# Antibody contacts on a TrpR-like protein, YerC/YecD

An arginine is the landmark of this site on YerC/YecD, a TrpR-like protein from Eubacteriales. Its positively charged side chain projects from a helix toward both chains of an antibody Fv.

Target sequence: MTKQPDERKALLFSAVLSLKTPEECENFFCDLCTKTELREMTKRLWAAKLILEGKKYSEIVEETGLSTATITRVNGSLRDGSEGYMTVLSRILKNTEEGK

Starting Fv: VH: DVQLQESGPSLVKPSQTLSLTCSVTGDSISAGEWSWIRKFPGNRLEYMGYVGGEDDTHYNPSLKSRISITRDTSKNQYYLDLNSVTTEDTATYYCANNFLQYWGQGTLVTVSA VL: DIVLTQSPATLSVTPGNSVSLSCRASQSRSGLFHWYQQKSHESPRLLIKAVNLRSSGIPSRFSGSGSGTDFTLSINSVETEDFGMYFCQQENKKRYTFGGGTKLEIK

Co-folded model of the target and the binder:
Amino acid sequence: MTKQPDERKALLFSAVLSLKTPEECENFFCDLCTKTELREMTKRLWAAKLILEGKKYSEIVEETGLSTATITRVNGSLRDGSEGYMTVLSRILKNTEEGK
Amino acid sequence: DVQLQESGPSLVKPSQTLSLTCSVTGDSISAGEWSWIRKFPGNRLEYMGYVGGEDDTHYNPSLKSRISITRDTSKNQYYLDLNSVTTEDTATYYCANNFLQYWGQGTLVTVSA
Amino acid sequence: DIVLTQSPATLSVTPGNSVSLSCRASQSRSGLFHWYQQKSHESPRLLIKAVNLRSSGIPSRFSGSGSGTDFTLSINSVETEDFGMYFCQQENKKRYTFGGGTKLEIK
């Protein structure tokens, strides 16, 4: 009876999928992450959003404070990664456009 | 807004090198991905490749032996060199930025003897 | 590489009517799928990115949809300035391919 690394990943993904409100998200990620880790994650996701919106890299630097090297890596993940950014952002941006 | 403008010869002889320049205003080419695309007679589009930060390049495998994309960040320009051209390389050549959101006006290059 | 097949090759429409343009991918795609318009004597213009996100300045009569291998560009109430060529495009691991295009022309 040996715990596998895949079991730990499965638990994390199940936990994330169980979150239902912004308050639940904030509480869970604040417990799981340091404040610095969470801040960096939010900046990277925001940068991915701005890249999809067609913002210039100089504007993304100004708005997020991220280096151009980090923005380049986010762009690489957005376009040549696991499609995680595209899947989530296309859902979120479509809902915002429809919602008003 | 980002603006891109292609320049270079409109006529090139077979076996020569096709060399084009893209001049960019409204954004710096020191970061991001800066692409070349061509459109053949008959409306077929082909992605050729890009140059990016730290001179990172990516080329369409069908062109990899003949293509070079370079940049000069001090002039905010990037370049296409396509070696050993044939009449099949006759096309309208475009430069474009990241996600191909902004395109130049295009320049027709005819390859003929 | 992924092949994109657009249909029909030509679509004749009276202004005011609505149309749908089809693009089929040889492999399933989930997000890096885009639509371009090209009018005579102009460069391509990005209409829709990431399947269904309108590019800045694109009128709301343009919309994109689809999943898997089947993608659609819809134009509600076609206007005279909409006639021209339409291309679908995908990228996968920085490999870009375009569809063969659909010509939208006045009936």

Every structure and outcome here is computed, and no binding has been measured. Numbering is sequential along each chain, not an antibody scheme. Binder residues are marked heavy-chain or light-chain, and unmarked residues belong to the target.

The arginine, Arg79, initially forms salt bridges with heavy-chain Glu33 and light-chain Glu91. Each trial is compared with the parent, the best design so far.

## The light-chain rim and the approach to Arg79

Trial 1 makes light-chain R29T and N52Q. The arginine has no stable contact, and the asparagine grazes Ser90 and Lys94. Predicted affinity is essentially unchanged, so the parent stays. Glutamine hydrogen-bonds to the Ser90 backbone, but light-chain Ser30 loses its bond to Glu83, perhaps offsetting the gain.

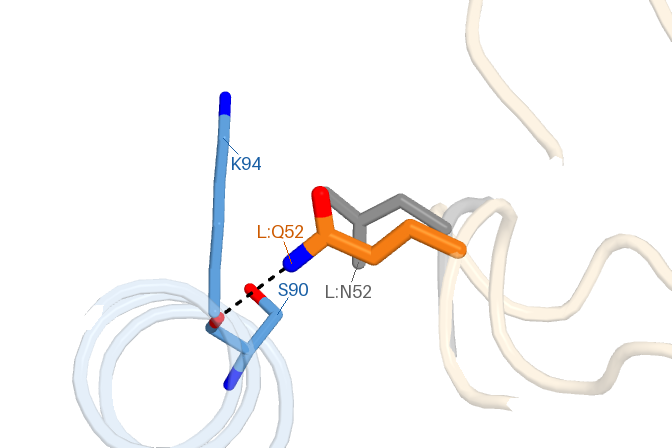
Light-chain N52Q near Ser90 and Lys94, with the old side chain gray, the new one orange and target residues blue. In every panel, a dashed line is a polar contact in that particular model; the text follows the consensus of the predictions, so the two can differ.

Trial 2 pairs heavy-chain G32Q, at a glycine brushing Tyr57, with light-chain K93P, at a lysine brushing Asp80 and Gly81. Predicted affinity is far lower, and both are dropped. The complex cannot be modelled reliably. Losing a flexible glycine or adding a rigid proline could each distort a loop.

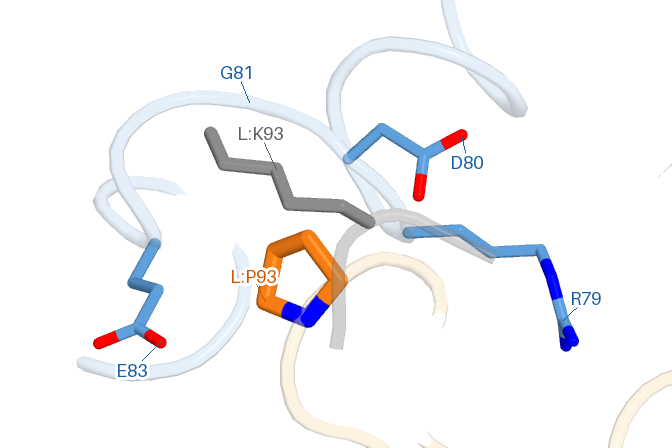
Light-chain K93P near Arg79, Asp80, Gly81 and Glu83.

In trial 3, light-chain S30Y replaces a hydrogen-bond partner of Glu83, and light-chain E91Y replaces a salt-bridge partner of Arg79. The pair is rejected with lower predicted affinity. Light-chain Tyr91 hydrogen-bonds to Arg79 and Asp80, while light-chain Tyr30 hardly reaches Glu83. The new bonds may not repay the lost charge pairing.

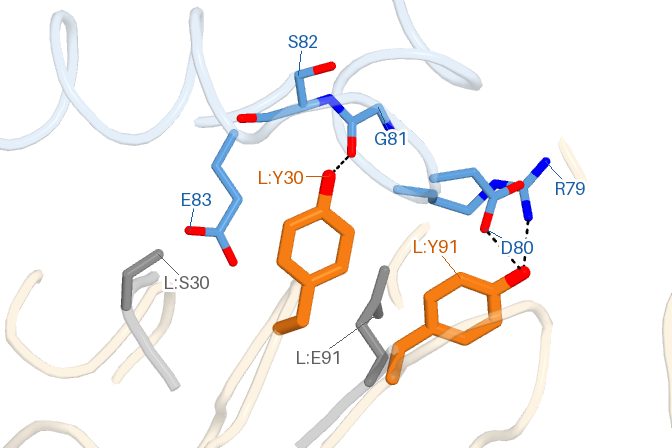
Light-chain E91Y and S30Y around Arg79, Asp80 and Glu83.

## The heavy-chain loops and the center

Trial 4 introduces heavy-chain A31H and Q101H. The alanine rests against Tyr57 and Thr68, and the glutamine skims Glu53 and Gly54. Predicted affinity is higher, making this the parent. Heavy-chain His31 keeps the alanine's partners, and heavy-chain His101 settles against Gly54. Either ring may cover the surface more fully.

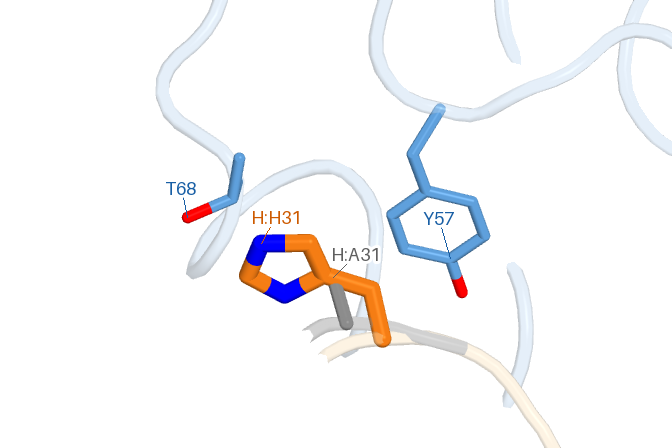
Heavy-chain A31H beside Tyr57 and Thr68.

Trial 5 combines heavy-chain E33D and F99M with light-chain L32S. The glutamate pairs with Arg79, the phenylalanine contacts Ile51, Leu78, Arg79 and Met86, and the leucine touches Arg79 and Met86. Predicted affinity rises, and all three carry forward.

Heavy-chain Asp33 keeps the salt bridge and hydrogen-bonds to Asn75, heavy-chain Met99 contacts Leu78, and light-chain Ser32 bonds to Glu83. Heavy-chain Tyr50 now meets Arg79, though light-chain Glu91 loses its salt bridge. Smaller side chains may let the polar groups fit better, but no single substitution can be credited.

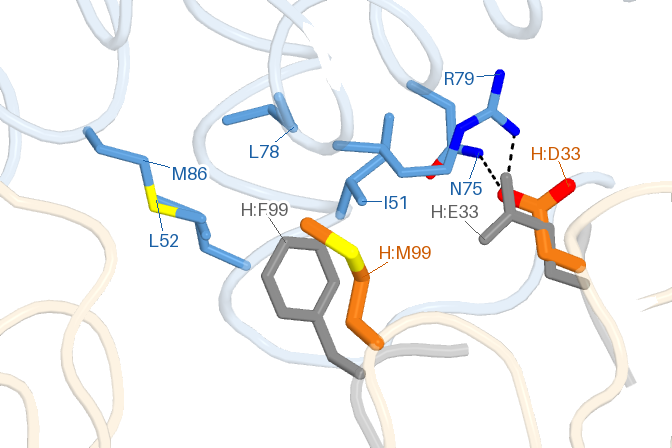
Heavy-chain F99M and E33D among Ile51, Asn75, Leu78, Arg79 and Met86.

## Asn75 and the surface from Glu83 to Lys94

Trial 6 makes heavy-chain N98F, at a hydrogen-bond partner of Asn75, and light-chain G31A, at a glycine grazing Glu83, Met86 and Thr87. Predicted affinity is lower, and the parent stands. The alanine touches Met86, while the phenylalanine leans on Arg79. A ring cannot replace the amide's bond to Asn75, which is the likely cost.

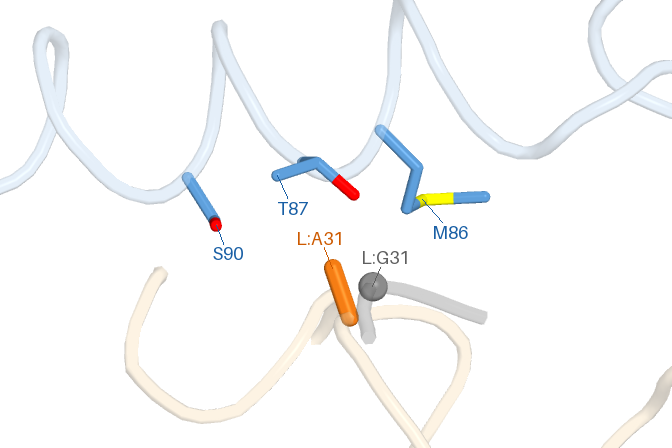
Light-chain G31A near Met86, Thr87 and Ser90.

Trial 7 joins light-chain G31A to light-chain N52S, whose asparagine bonds to the Ser90 backbone and touches Lys94. With predicted affinity about level, neither is kept. The alanine contacts Met86 and Thr87, and the serine retains only Lys94. Small gains and losses may balance.

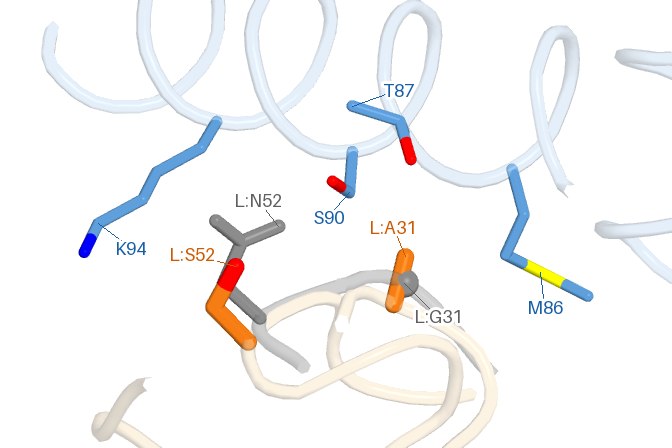
Light-chain N52S and G31A along Met86, Thr87, Ser90 and Lys94.

Trial 8 tests light-chain S30T and Y96L. The serine bonds to Thr87, and the tyrosine is marginally in contact with Arg79. Predicted affinity holds steady, as does the parent. Threonine bonds to Glu83 while light-chain Ser32 lets go of it, and leucine stays peripheral. Exchanging polar partners apparently gains little.

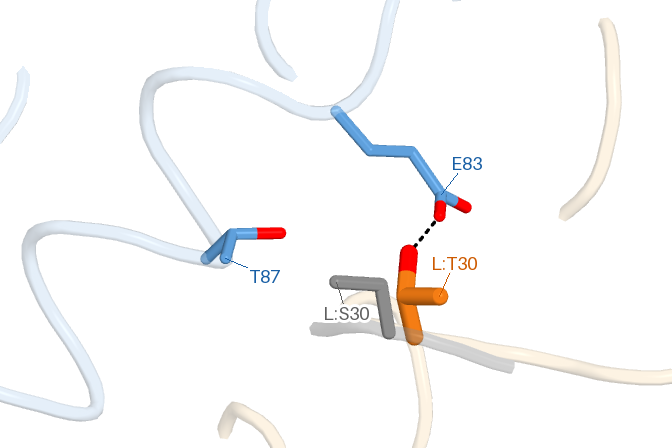
Light-chain S30T near Glu83 and Thr87.

In trial 9, light-chain S32I and H34M replace a serine bonded to Glu83 and a histidine lying against Met86. Predicted affinity falls, and both are discarded. Isoleucine touches Met86 but gives up the hydrogen bond, and methionine finds no lasting partner. These losses seem to outweigh the returning salt bridge between light-chain Glu91 and Arg79.

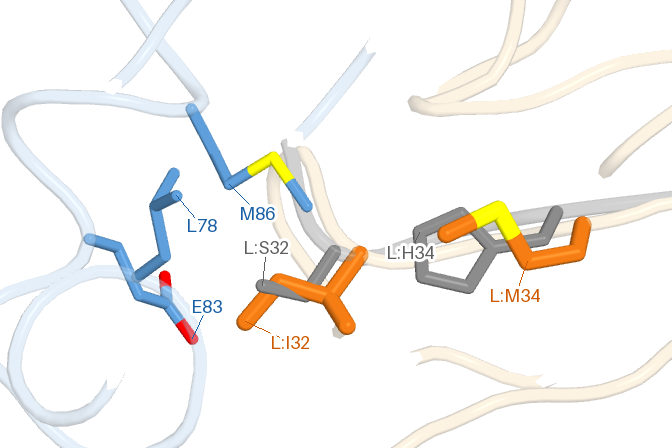
Light-chain S32I and H34M near Leu78, Glu83 and Met86.

Trial 10 makes heavy-chain I29V and N98F with light-chain N92Y. The isoleucine has no regular contact, heavy-chain Asn98 bonds to Asn75, and light-chain Asn92 skims Glu83. Far lower predicted affinity rules the set out. Phenylalanine again trades the Asn75 bond for contact with Arg79, and the others add nothing. The contacts do not explain the size of the drop.

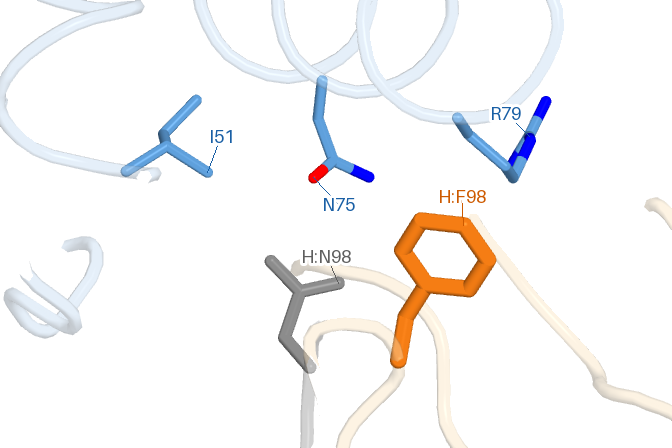
Heavy-chain N98F among Ile51, Asn75 and Arg79.

Trial 11 combines heavy-chain H58S, at a histidine with no stable contact, with light-chain G31A and N92Y, both at residues grazing Glu83. Predicted affinity is much the same, so the parent remains. Of the new residues, only alanine makes real contact, with Met86. Light-chain Ser30 and Ser32 lose hydrogen bonds, possibly cancelling any benefit.

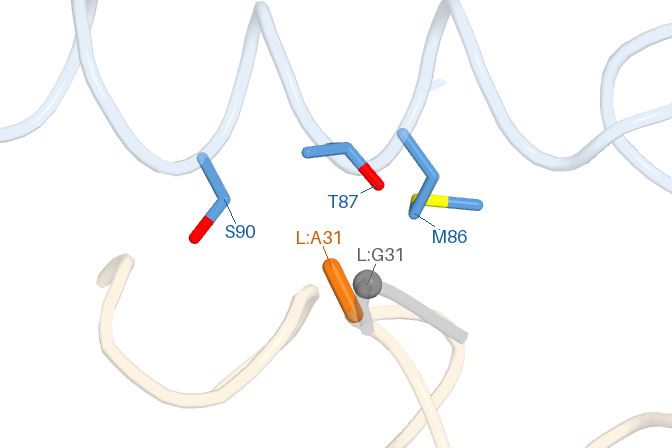
Light-chain G31A beside Met86, Thr87 and Ser90.

## The light-chain loops and their heavy-chain neighbor

Trial 12 pairs light-chain G31A, at the glycine near Glu83, Met86 and Thr87, with light-chain K94G, at a lysine resting on Asp80. Predicted affinity is higher, and this becomes the parent. The backbone of light-chain Gly94 hydrogen-bonds to Asp80 and to the Arg79 backbone. Light-chain Ala31 touches Met86 and Thr87, and its backbone bonds to Glu83, as does that of light-chain Ser32.

Removing the lysine may allow a closer approach. Since G31A brought no gain in earlier combinations, K94G or the pairing probably matters.

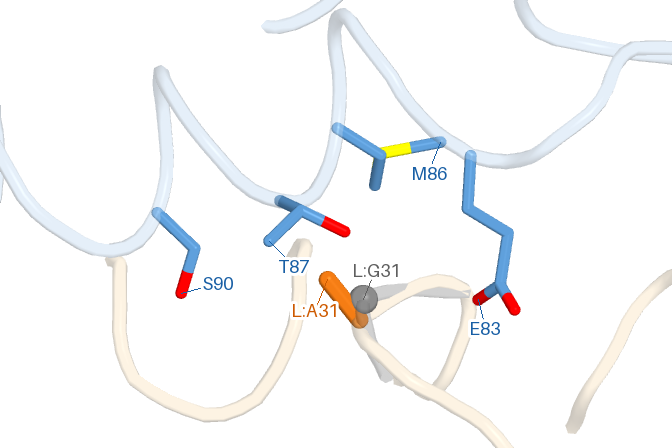
Light-chain G31A with Glu83, Met86, Thr87 and Ser90.

Trial 13 makes light-chain N52S and E91T. The asparagine bonds to Ser90 and touches Lys94, while the glutamate only brushes Leu78, Arg79 and Met86. The design is set aside with lower predicted affinity. Serine loses the Ser90 bond, and threonine makes little contact. N52S was tolerated earlier, so removing negative charge near Arg79, as E91Y also did, may be the cost.

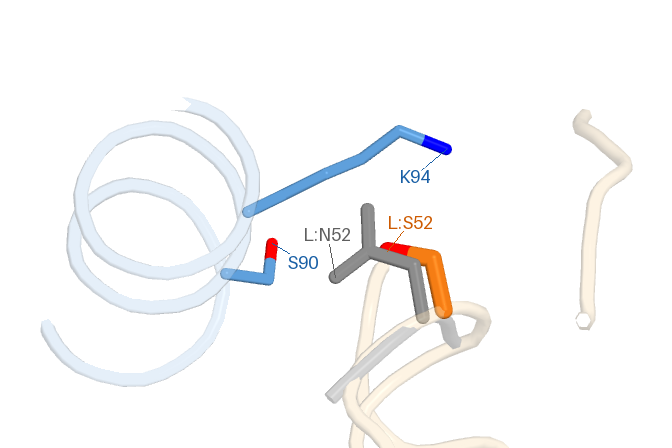
Light-chain N52S near Ser90 and Lys94.

Trial 14 applies heavy-chain N98F, at the partner of Asn75, and light-chain N92Y, at a residue now without stable contact. Predicted affinity is far lower, and neither survives. Phenylalanine turns to Arg79, tyrosine stays unengaged, and the backbones of light-chain Ser30 and Ala31 release Glu83. The damage appears to spread across both chains.

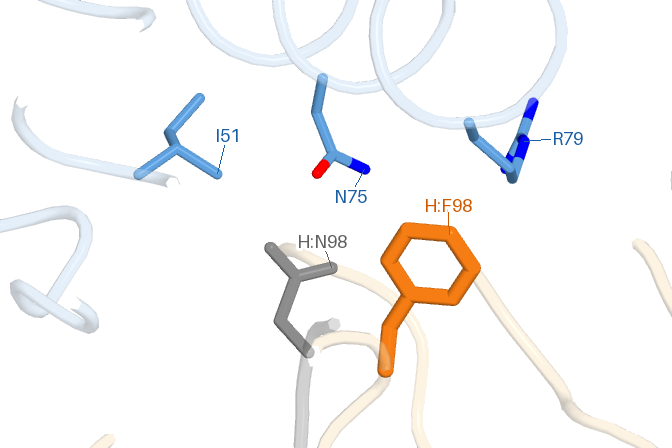
Heavy-chain N98F near Ile51, Asn75 and Arg79.

Trial 15 groups heavy-chain N98F with light-chain F33V and N52S. The asparagines bond to Asn75 and Ser90 respectively, and the original phenylalanine has no steady partner. Lower predicted affinity leaves the parent in place. Both hydrogen bonds disappear and valine adds no contact, so lost polar pairing is again a plausible cause.

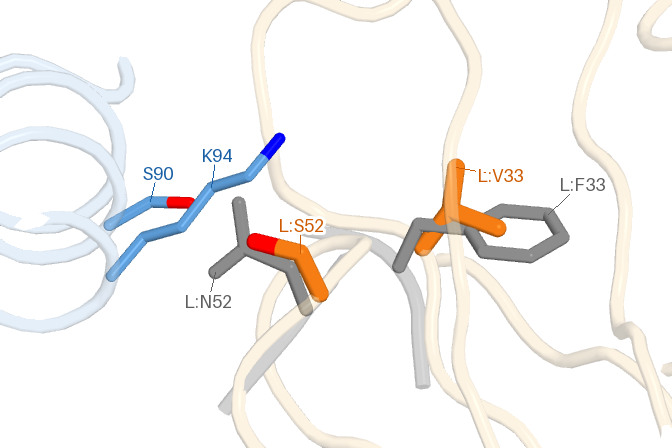
Light-chain N52S and F33V, with Ser90 and Lys94.

Trial 16 tests light-chain A31I and R54K. The alanine sits against Met86 and Thr87 with its backbone bonded to Glu83, and the arginine forms a salt bridge with Glu97. Predicted affinity drops sharply, and both are rejected. Isoleucine touches the same residues without the backbone bond, and lysine touches Glu97 without the salt bridge. Crowding in the first case or shorter reach in the second could be responsible.

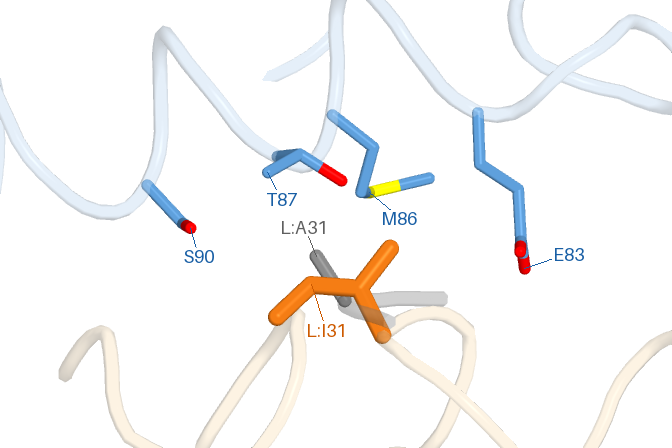
Light-chain A31I against Glu83, Met86, Thr87 and Ser90.

Trial 17 combines heavy-chain N98F with light-chain N52S and N92Y, replacing the partners of Asn75 and Ser90 and an unengaged asparagine. The parent stays, as predicted affinity is far lower. Both bonds vanish, and phenylalanine rests on Arg79. Every large drop with N98F includes N92Y, suggesting that they combine badly, although the contacts do not show why.

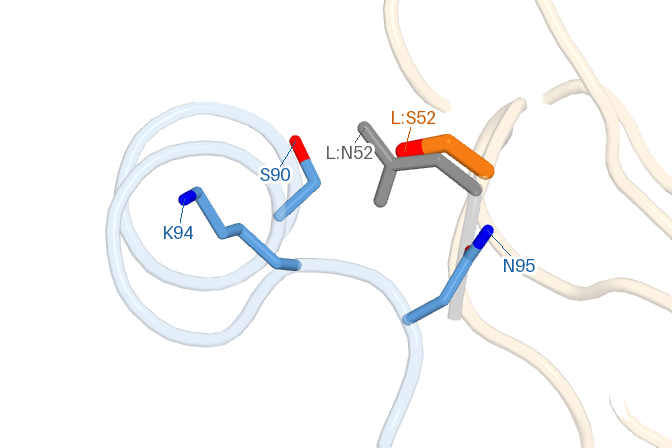
Light-chain N52S near Ser90, Lys94 and Asn95.

Trial 18 makes heavy-chain N98P, at the partner of Asn75, and light-chain R29V, at an arginine now salt-bridged to Glu83. Predicted affinity is far lower, and the pair is dropped. Neither new residue holds a contact, and the Fv shifts, bringing heavy-chain Asp27 to Tyr57 and Ser58. Lost polar anchors or proline's backbone constraint may explain the move.

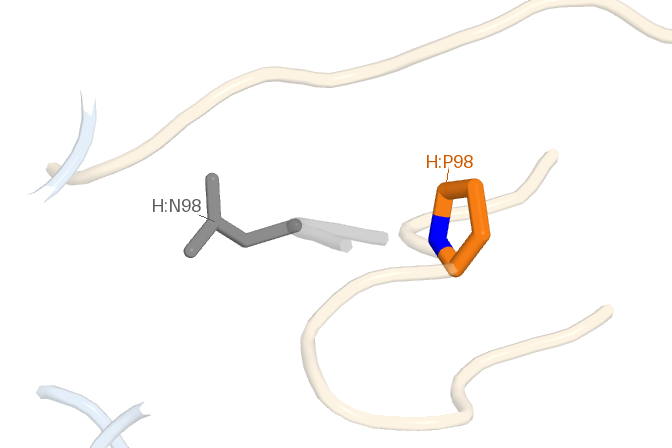
Heavy-chain N98P, with the old binder laid onto the new pose and no target residue close enough to draw.

## The whole interface

The best design comes from trial 12, with a confidently modelled interface and far higher predicted affinity than the start. It carries heavy-chain A31H, E33D, F99M and Q101H, and light-chain G31A, L32S and K94G.

Final Fv: VH: DVQLQESGPSLVKPSQTLSLTCSVTGDSISHGDWSWIRKFPGNRLEYMGYVGGEDDTHYNPSLKSRISITRDTSKNQYYLDLNSVTTEDTATYYCANNMLHYWGQGTLVTVSA VL: DIVLTQSPATLSVTPGNSVSLSCRASQSRSASFHWYQQKSHESPRLLIKAVNLRSSGIPSRFSGSGSGTDFTLSINSVETEDFGMYFCQQENKGRYTFGGGTKLEIK

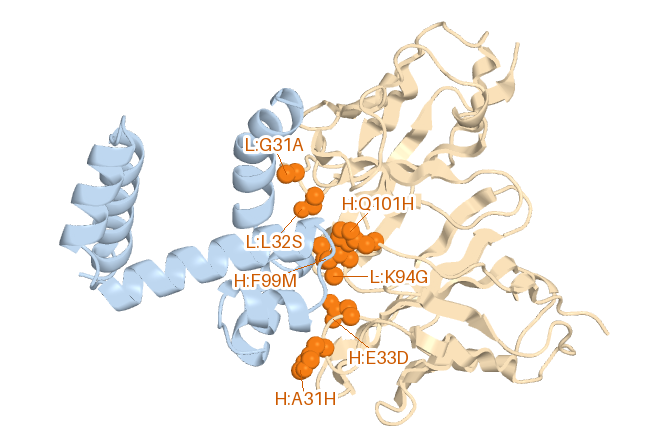
The final complex, with the target pale blue, the binder pale orange and side chains that differ from the start as orange spheres.

At the center, the predictions favor polar partners for Asn75 and Arg79: heavy-chain Asp33, Asn98 and Tyr50, with light-chain Glu91 nearby. They favor small residues at light-chain positions 30 to 32 and glycine at light-chain 94, where the backbone itself bonds to Glu83, Arg79 and Asp80.

At the edges, they favor heavy-chain His31 against Tyr57 and Thr68, heavy-chain His101 along Leu52 to Gly54, and the salt bridges from light-chain Arg29 to Glu83 and light-chain Arg54 to Glu97.

They disfavor designs with phenylalanine or proline at heavy-chain 98, isoleucine at light-chain 31 or 32, or tyrosine or threonine at light-chain 91. These substitutions all came in combinations, so their individual effects remain inferred. Overall, the predictions favor close polar pairing over added hydrophobic bulk.